Nanobody variants against a GyrI-like protein

The target is a GyrI-like small molecule binding domain-containing protein from Schleiferilactobacillus.

Target sequence: MAEIKDVGAMRMIGYPYLPTMMDGNGSFYSAWEEFMHSDAPKQLDAHQTGEKNRTALIVFSPYSFVYYIGSLFPVGTKSFGDFVTFDLPDSKAAVHTEPADTVIYQIGVNQGIERLMKQFTEAELEIPKHLALTSHPYLVQRWDLDDQSQVHDHSGIMYIGEEQDSHPDEYDD

Starting nanobody, numbered sequentially rather than by an antibody scheme: QLQLVESGGGLVQAGGSMRLSCAASRNIFSYFPGWHRQAPGKQRELVAKIEFGIPYYADSVKGRFTISRDNTKNTVYLQMNSLKVEDTAVYYCAAESIFSGELYWGQGTQVTVSS

This is the structural model for those sequences.
């Protein structure tokens, strides 16, 4: 199911990665495997006051991106351990939610983006096609967990902000 | 930084087929690939593109041309069937950044369709 809706502000707590740290297939499979087999998921869940989740956040820029692996928390959650934070604003977003029973991280980052954007296009949602030309250049892949830490849903969330004009004229510097 | 090199052009009879290839100097996952063409005395026009896995075609080529890509070879293809004399043009490979919209071009390859 795909729709545009309002999403509330949230805090990502997790680890950052650069595109140079991707595996050969353009995924963060090795980073996800290390994360999943570490104490990080348990530490995140122990500090969670909202729904338990495993989340990838992508923050786009015109020439690159930063990829975060971690969990989303309510605004104001203090960081802990050696995690970093990134604050996501109140925003409109295109959201596609589907049942899931596992976290999917073995496919390439761009393949995941294409699958999500295809869902939005087939639902005839108006989505900016240039991912960094926006005031909210964020894409979220979120897997929600139940009380027994079993995955039950996946949400792909493309934030919709104000368009940023990249076409040069003498005024737009 | 991104370099695009077209190949596969040449002379072909009307009704014939031809496949163009575009080799990219690095992976094309972060780009919308496309083909444009410029006939003598005319402006360059879009022929085909792929945006988020969905192909789009100019009306003049729809049903006759197919764009595809092979991500393992960093290559974009244009299969051209049922060629007409009016398809004669220089064909350019293009890549548009999915992040910024910045557009990169190849040098072009000539396709000549004779009757």
């Amino acid at each position: 199911m795909a729709e545009i809706k309002d999403v509330g502000a949230m805090r990502m707590i997790g680890y950052p990665y650069l595109p140079t740290m991707m595996d050969g297939n353009g995924s963060f499979y090795s980073a996800w495997e290390e994360f999943m087999h570490s104490d990080a998921p348990k530490q995140l869940d122990a500090h969670q006051t909202g729904e338990k989740n495993r989340t990838a956040l992508i923050v786009f820029s015109p020439y690159s991106f930063v990829y975060y692996i971690g969990s989303l928390f309510p605004v104001g959650t203090k960081s802990f351990g050696d995690f970093v934070t990134f604050d996501l604003p109140d925003s409109k977003a295109a959201v596609h939610t589907e049942p899931a029973d596992t976290v999917i991280y073995q496919i390439g980052v761009n393949q995941g983006i294409e699958r999500l954007m295809k869902q939005f296009t087939e639902a005839e949602l108006e989505i900016p096609k240039h991912l960094a030309l926006t005031s909210h250049p964020y894409l979220v892949q979120r897997w929600d967990l139940d009380d027994q830490s079993q995955v039950h849903d996946h949400s792909g969330i493309m934030y919709i902000g104000e368009e940023q004009d990249s076409h040069p004229d003498e005024y737009d510097d | 930084q991104l370099q695009l090199v077209e190949s596969g052009g040449g002379l072909v009879q009307a009704g014939g087929s031809m496949r163009l290839s575009c080799a990219a100097s690095r992976n094309i996952f972060s780009y919308f690939p496309g083909w444009h063409r410029q006939a003598p005395g005319k402006q360059r026009e879009l022929v085909a593109k792929i945006e988020f896995g969905i192909p789009y075609y100019a009306d003049s080529v729809k049903g006759r041309f197919t764009i595809s890509r092979d991500n393992t070879k960093n290559t974009v293809y244009l299969q051209m069937n049922s060629l007409k004399v009016e398809d004669t043009a220089v064909y350019y490979c293009a890549a548009e950044s999915i992040f910024s919209g910045e557009l990169y071009w190849g040098q072009g390859t000539q396709v000549t369709v004779s009757s």

All structures and effects described here are computed predictions, not measurements, and real binding may differ.

Mutant 1. S30->T + E96->Q + F99->I is predicted to bind far more weakly than the starting nanobody. In the start, S30 of CDR1 hydrogen-bonds to target N110. In CDR3, E96 forms a salt bridge with target K129 and a hydrogen bond with H130, while F99 rests against target F60, P62 and L131. The mutant cannot be placed reliably on the target. Losing the charge or the aromatic ring could explain this, but the effects cannot be separated. The start remains the running best.

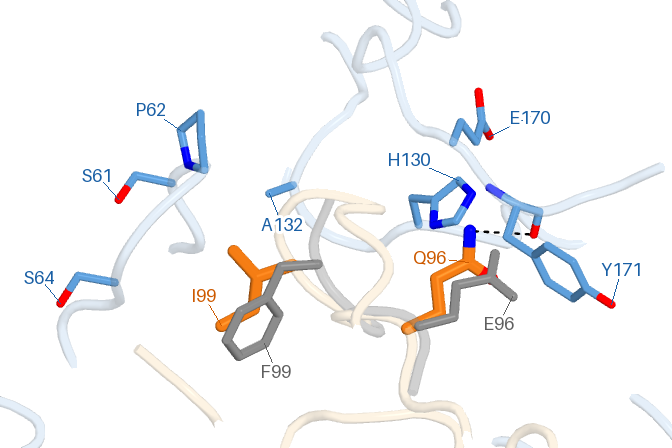
F99->I and E96->Q near target P62, H130 and A132, with old side chains in gray, new ones in orange and target residues in blue. In every panel, a dashed line is a polar contact in that particular model; a bond that most other predictions lack is treated as absent in the text.

Mutant 2. F52->I + I98->V + G101->L ranks far worse than the start. F52 of CDR2 lies against target E114, M117 and K129, binder I98 meets target L131 through packing and a backbone hydrogen bond, and binder G101 only grazes target H130. The replacements shrink two hydrophobic side chains and add bulk at a glycine. Any of these might account for the lack of a well-defined complex.

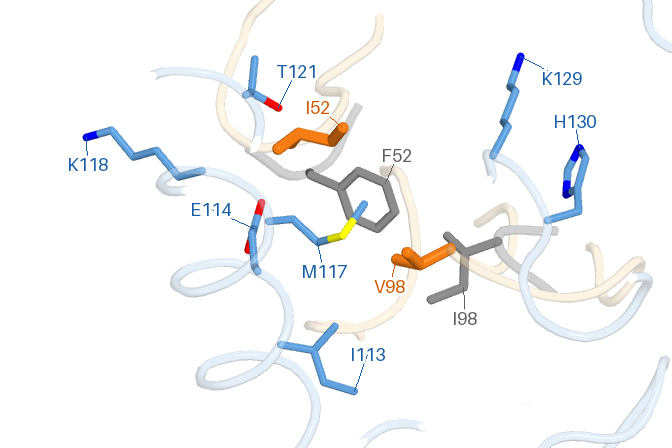
F52->I and I98->V, with target I113, E114, M117 and K129.

Mutant 3. F52->Y is predicted to be strongly deleterious. It adds only a hydroxyl to the ring that touches target E114, M117 and K129, yet the binder's position becomes uncertain. The polar group may be hard to accommodate among the starting design's other side chains, though there are no dependable new contacts to confirm this.

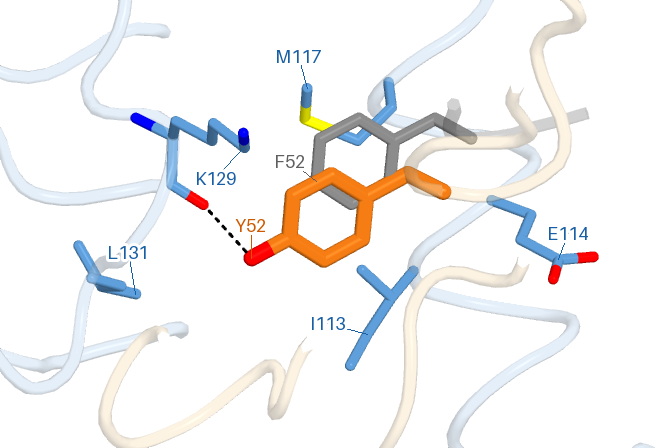
F52->Y among target I113, E114, M117, K129 and L131.

Mutant 4. With F29->S + F52->D + F99->L, predicted affinity is much lower. Each CDR loses a phenylalanine: F29 beside target N110, F52 beside target E114 and M117, and F99 beside target F60 and P62. No reliable binding mode emerges. An aspartate near target E114 could be repelled, and leucine may not reproduce the flat surface of binder F99, but neither is tested alone.

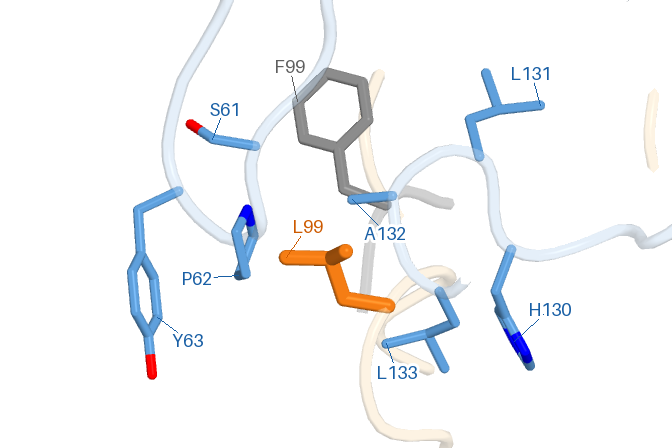
F99->L, laid onto the earlier design's pose, near target P62, Y63, L131 and A132.

Mutant 5. F52->Q is predicted to weaken binding greatly. Glutamine is flexible and polar, and probably a poor substitute for a ring that covers target M117 and the neighboring E114 and K129. The mutant's own contacts are uncertain, but this single replacement shows that the start is sensitive to the loss of that ring.

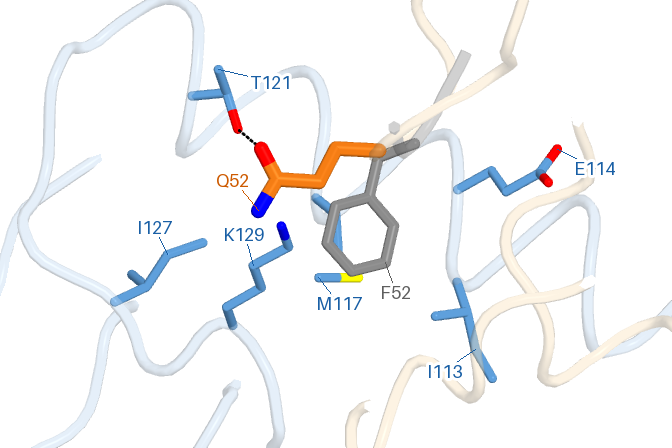
F52->Q, shown with target E114, M117, T121 and K129.

Mutant 6. S100->G ranks far worse, so the start is still the running best. S100 of CDR3 sits against target P62, and without its side chain the complex is no longer predicted with confidence. Glycine may both give up that contact and loosen the loop, whose adjacent residues hydrogen-bond to the backbone of target L131 and A132.

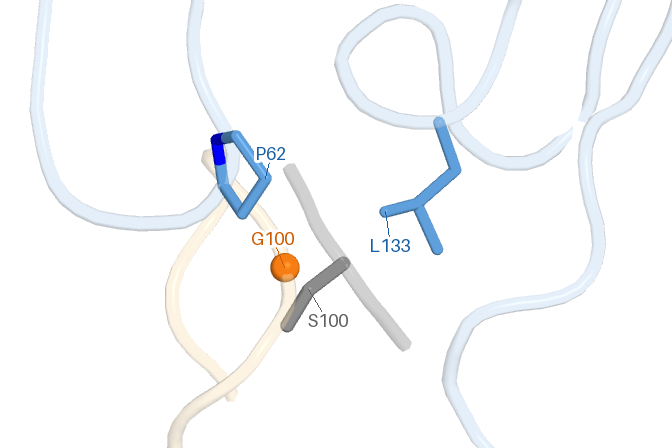
S100->G beside target P62 and L133.

Mutant 7. F29->D is predicted to bind much more tightly. F29 of CDR1 touches target N110 and makes a backbone hydrogen bond to it. D29 keeps the touch but loses the bond, so the contacts do not explain the gain. One possibility is that a small, polar side chain suits this part of the loop better than a large hydrophobic one. This mutant becomes the running best, and D29 is carried forward.

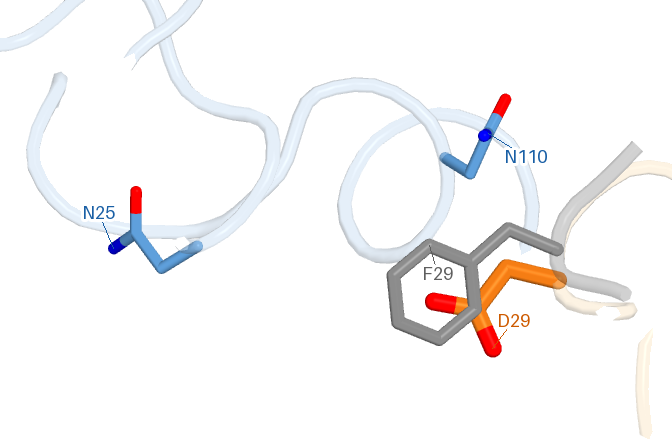
F29->D with target N25 and N110.

Mutant 8. S30->T + G53->F + F99->V is predicted to be strongly deleterious and is not kept. In the running best, S30 brushes target N110, the backbone of G53 in CDR2 hydrogen-bonds to target E114, and F99 leans on target F60 and P62. The mutant has no trustworthy placement. A ring at binder position 53 might crowd the target helix, and valine at 99 may be too short to fill the space that phenylalanine occupies.

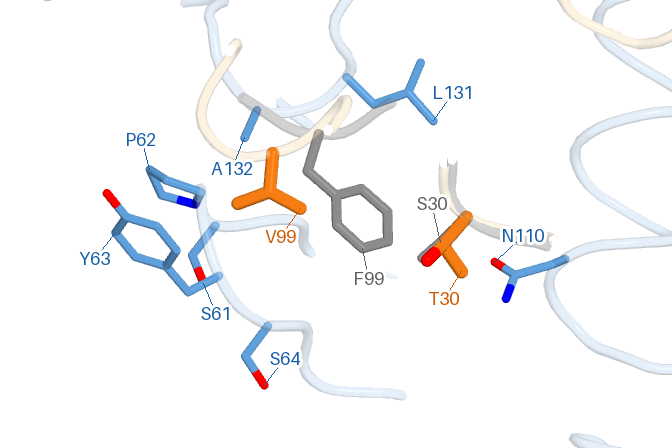
F99->V and S30->T, laid onto the earlier design's pose, with target P62, N110, L131 and A132.

Mutant 9. For F52->Y + I98->W + S100->I, predicted affinity is higher. In the running best, F52 packs only against target M117, whereas Y52 also reaches target E114 and K129 and hydrogen-bonds to the K129 backbone. Binder W98 keeps the backbone bond that I98 makes with target L131 and spreads its larger surface over target N110, I113, E114 and L131. Binder I100 extends the serine's contact with target P62 to Y63 and L133. Elsewhere, binder E102 gains a hydrogen bond to target Y63, and binder E96 loses its packing against target H130.

Broader packing plausibly drives the gain, although no single replacement can take the credit. F52->Y alone ranks far worse in mutant 3, so its effect appears to depend on the rest of the binder, which now includes D29, W98 and I100. All three replacements enter the running best.

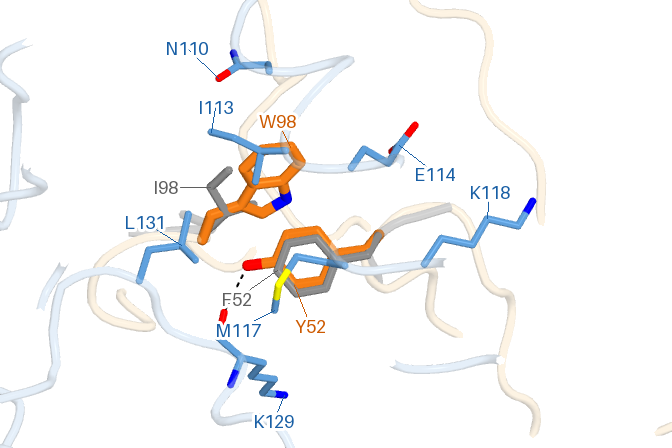
F52->Y and I98->W among target N110, I113, E114, M117, K129 and L131.

Mutant 10. W98->L is predicted to bind far more weakly. Leucine is still hydrophobic, but it probably cannot span the gap that tryptophan bridges between the target helix, at N110, I113 and E114, and target loop residue L131. The complex becomes poorly defined, which suggests that size and shape matter at this position. W98 stays.

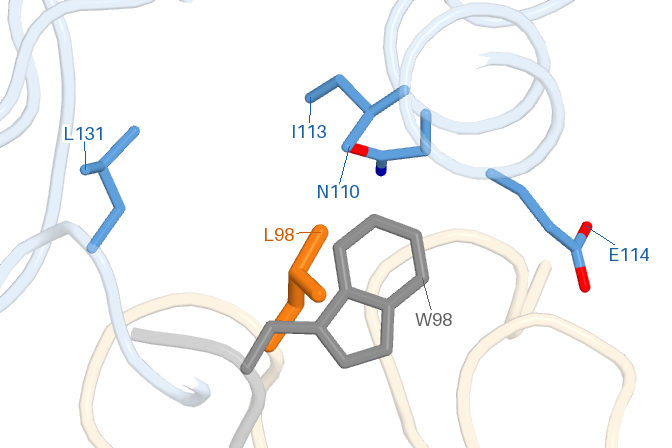
W98->L next to target N110, I113, E114 and L131.

Mutant 11. S30->Q + E96->Y + E102->N ranks far worse than the running best. Binder S30 has only a glancing contact with target N110, but E96 pairs with target K129 and H130, and E102 hydrogen-bonds to target Y63. Removing two negative charges from CDR3, including a salt-bridge partner, is a plausible cause. With three changes together and no dependable model of the complex, that remains an inference.

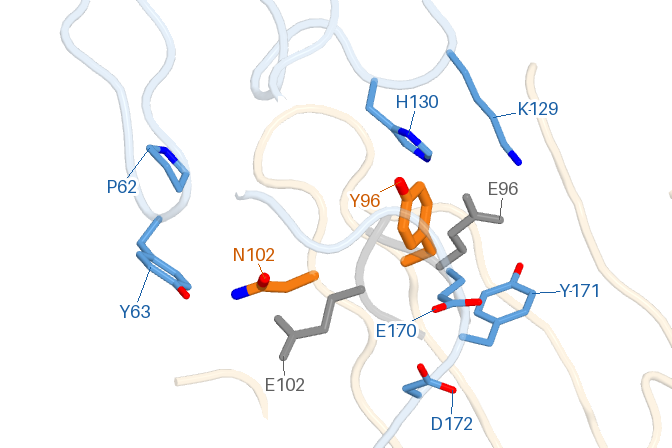
E96->Y and E102->N near target Y63, K129 and H130.

Mutant 12. S30->F is predicted to strengthen binding. Where serine hardly reaches target N110, phenylalanine settles against N110, its helix neighbor V109 and the target strand residue F65. Binder F99 also gains contacts with target Y63 and S64. The ring appears to cover a hydrophobic patch that serine leaves unused, and here the benefit can be assigned to one replacement. F30 joins the running best.

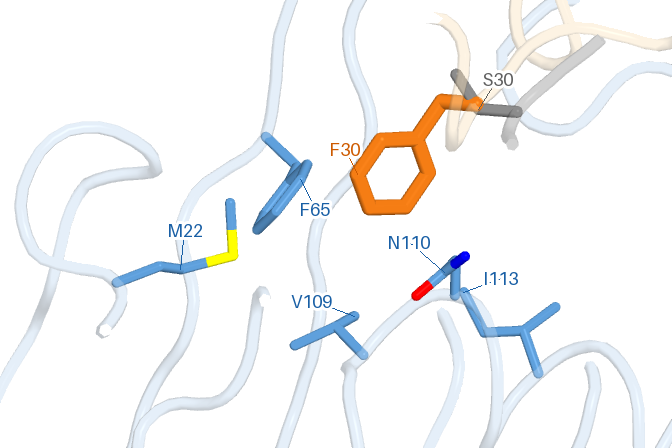
S30->F with target M22, F65, V109, N110 and I113.

Mutant 13. With F30->N + G53->V + F99->K, predicted affinity is far lower. Asparagine replaces the ring on target F65 and V109, valine adds bulk where glycine skims target E114 and K118, and lysine brings a charge to the position facing target F60, P62 and L131. No convincing complex results, perhaps because polar side chains suit those two hydrophobic patches poorly. The running best is unchanged.

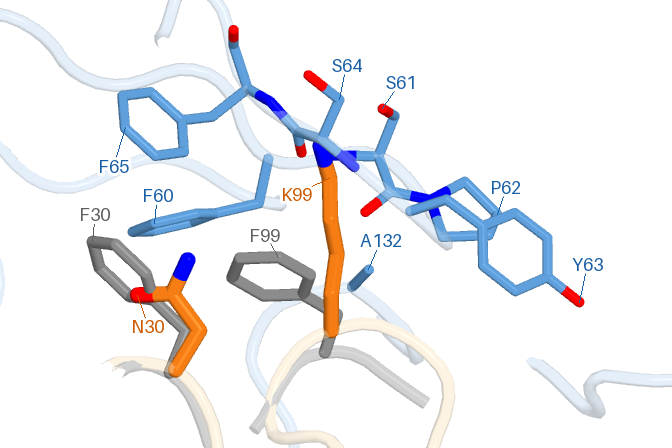
F99->K and F30->N, laid onto the earlier design's pose, near target F60, P62, Y63 and F65.

Mutant 14. G101->N is predicted to be neutral. Asparagine turns a faint contact with target H130 into closer packing. Binder E51, Y52 and E102 gain packing against target K129, L131 and Y63, respectively. However, binder Y52 stops packing against target K129, and binder F99 loses its backbone bond to target L131. The gains and losses may roughly cancel, and G101 is retained.

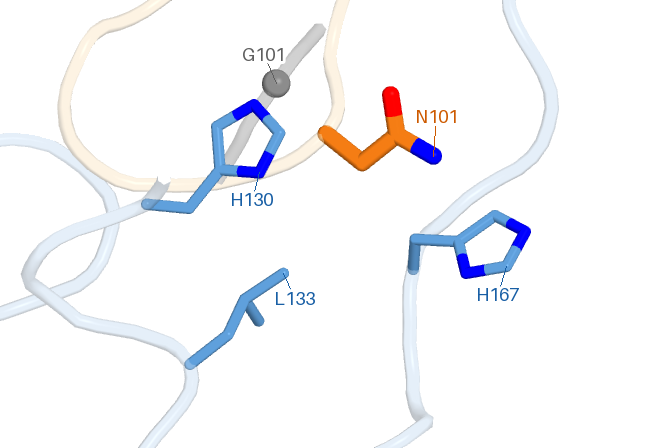
G101->N beside target H130, L133 and H167.

Mutant 15. Y31->F + I100->S + L103->T ranks about the same as the running best and is not carried forward. Binder positions 31 and 103 have no consistent contact with the target before or after. Serine at 100 keeps the contact with target P62 but gives up Y63 and L133. The extra reach of isoleucine therefore seems to add little, unless the other replacements compensate for its loss.

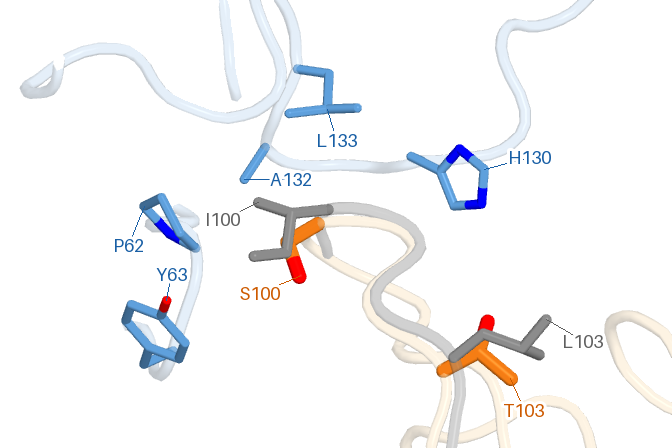
I100->S and L103->T, with target P62, Y63 and L133.

The best design overall is mutant 12, which differs from the start by F29->D + S30->F + F52->Y + I98->W + S100->I. It is predicted to bind much more tightly than the start, and its interface is modelled with confidence.

Final sequence: QLQLVESGGGLVQAGGSMRLSCAASRNIDFYFPGWHRQAPGKQRELVAKIEYGIPYYADSVKGRFTISRDNTKNTVYLQMNSLKVEDTAVYYCAAESWFIGELYWGQGTQVTVSS

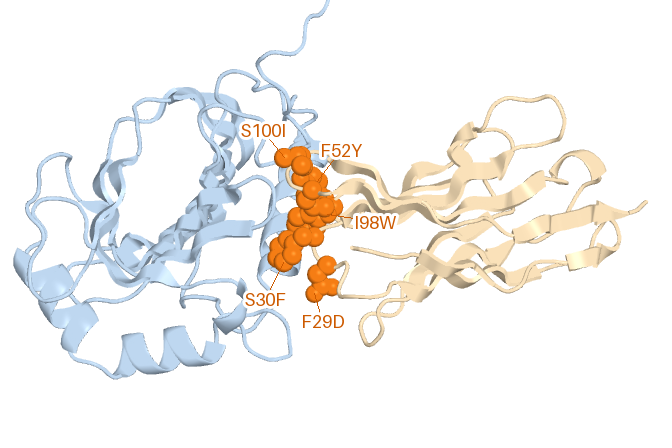
The whole final complex, with the target in pale blue, the binder in pale orange and the side chains that differ from the start as orange spheres.

Against this target, the predictions favor a binder built around large aromatic side chains. Binder F30 covers target F65 and V109, W98 bridges the target helix and L131, and F99 lies along the target segment from F60 to S64. The backbone of binder residues 98 and 99 also hydrogen-bonds to the target loop at L131 and A132. At binder position 52 they favor a ring against target M117, with tyrosine faring well only alongside other replacements, while nearby binder I54 covers target K118 and T121.

Around this core, the favored design has acidic E51 and E96 paired with target K129, and aspartate rather than phenylalanine at binder position 29. Position 100 appears to accept serine or isoleucine against target P62, and position 101 accepts glycine or asparagine. The predictions argue most directly against glutamine at 52, leucine at 98 and glycine at 100. Replacing binder F99, removing the charge of E96 or enlarging G53 also looks unfavorable, although that evidence comes only from combined replacements.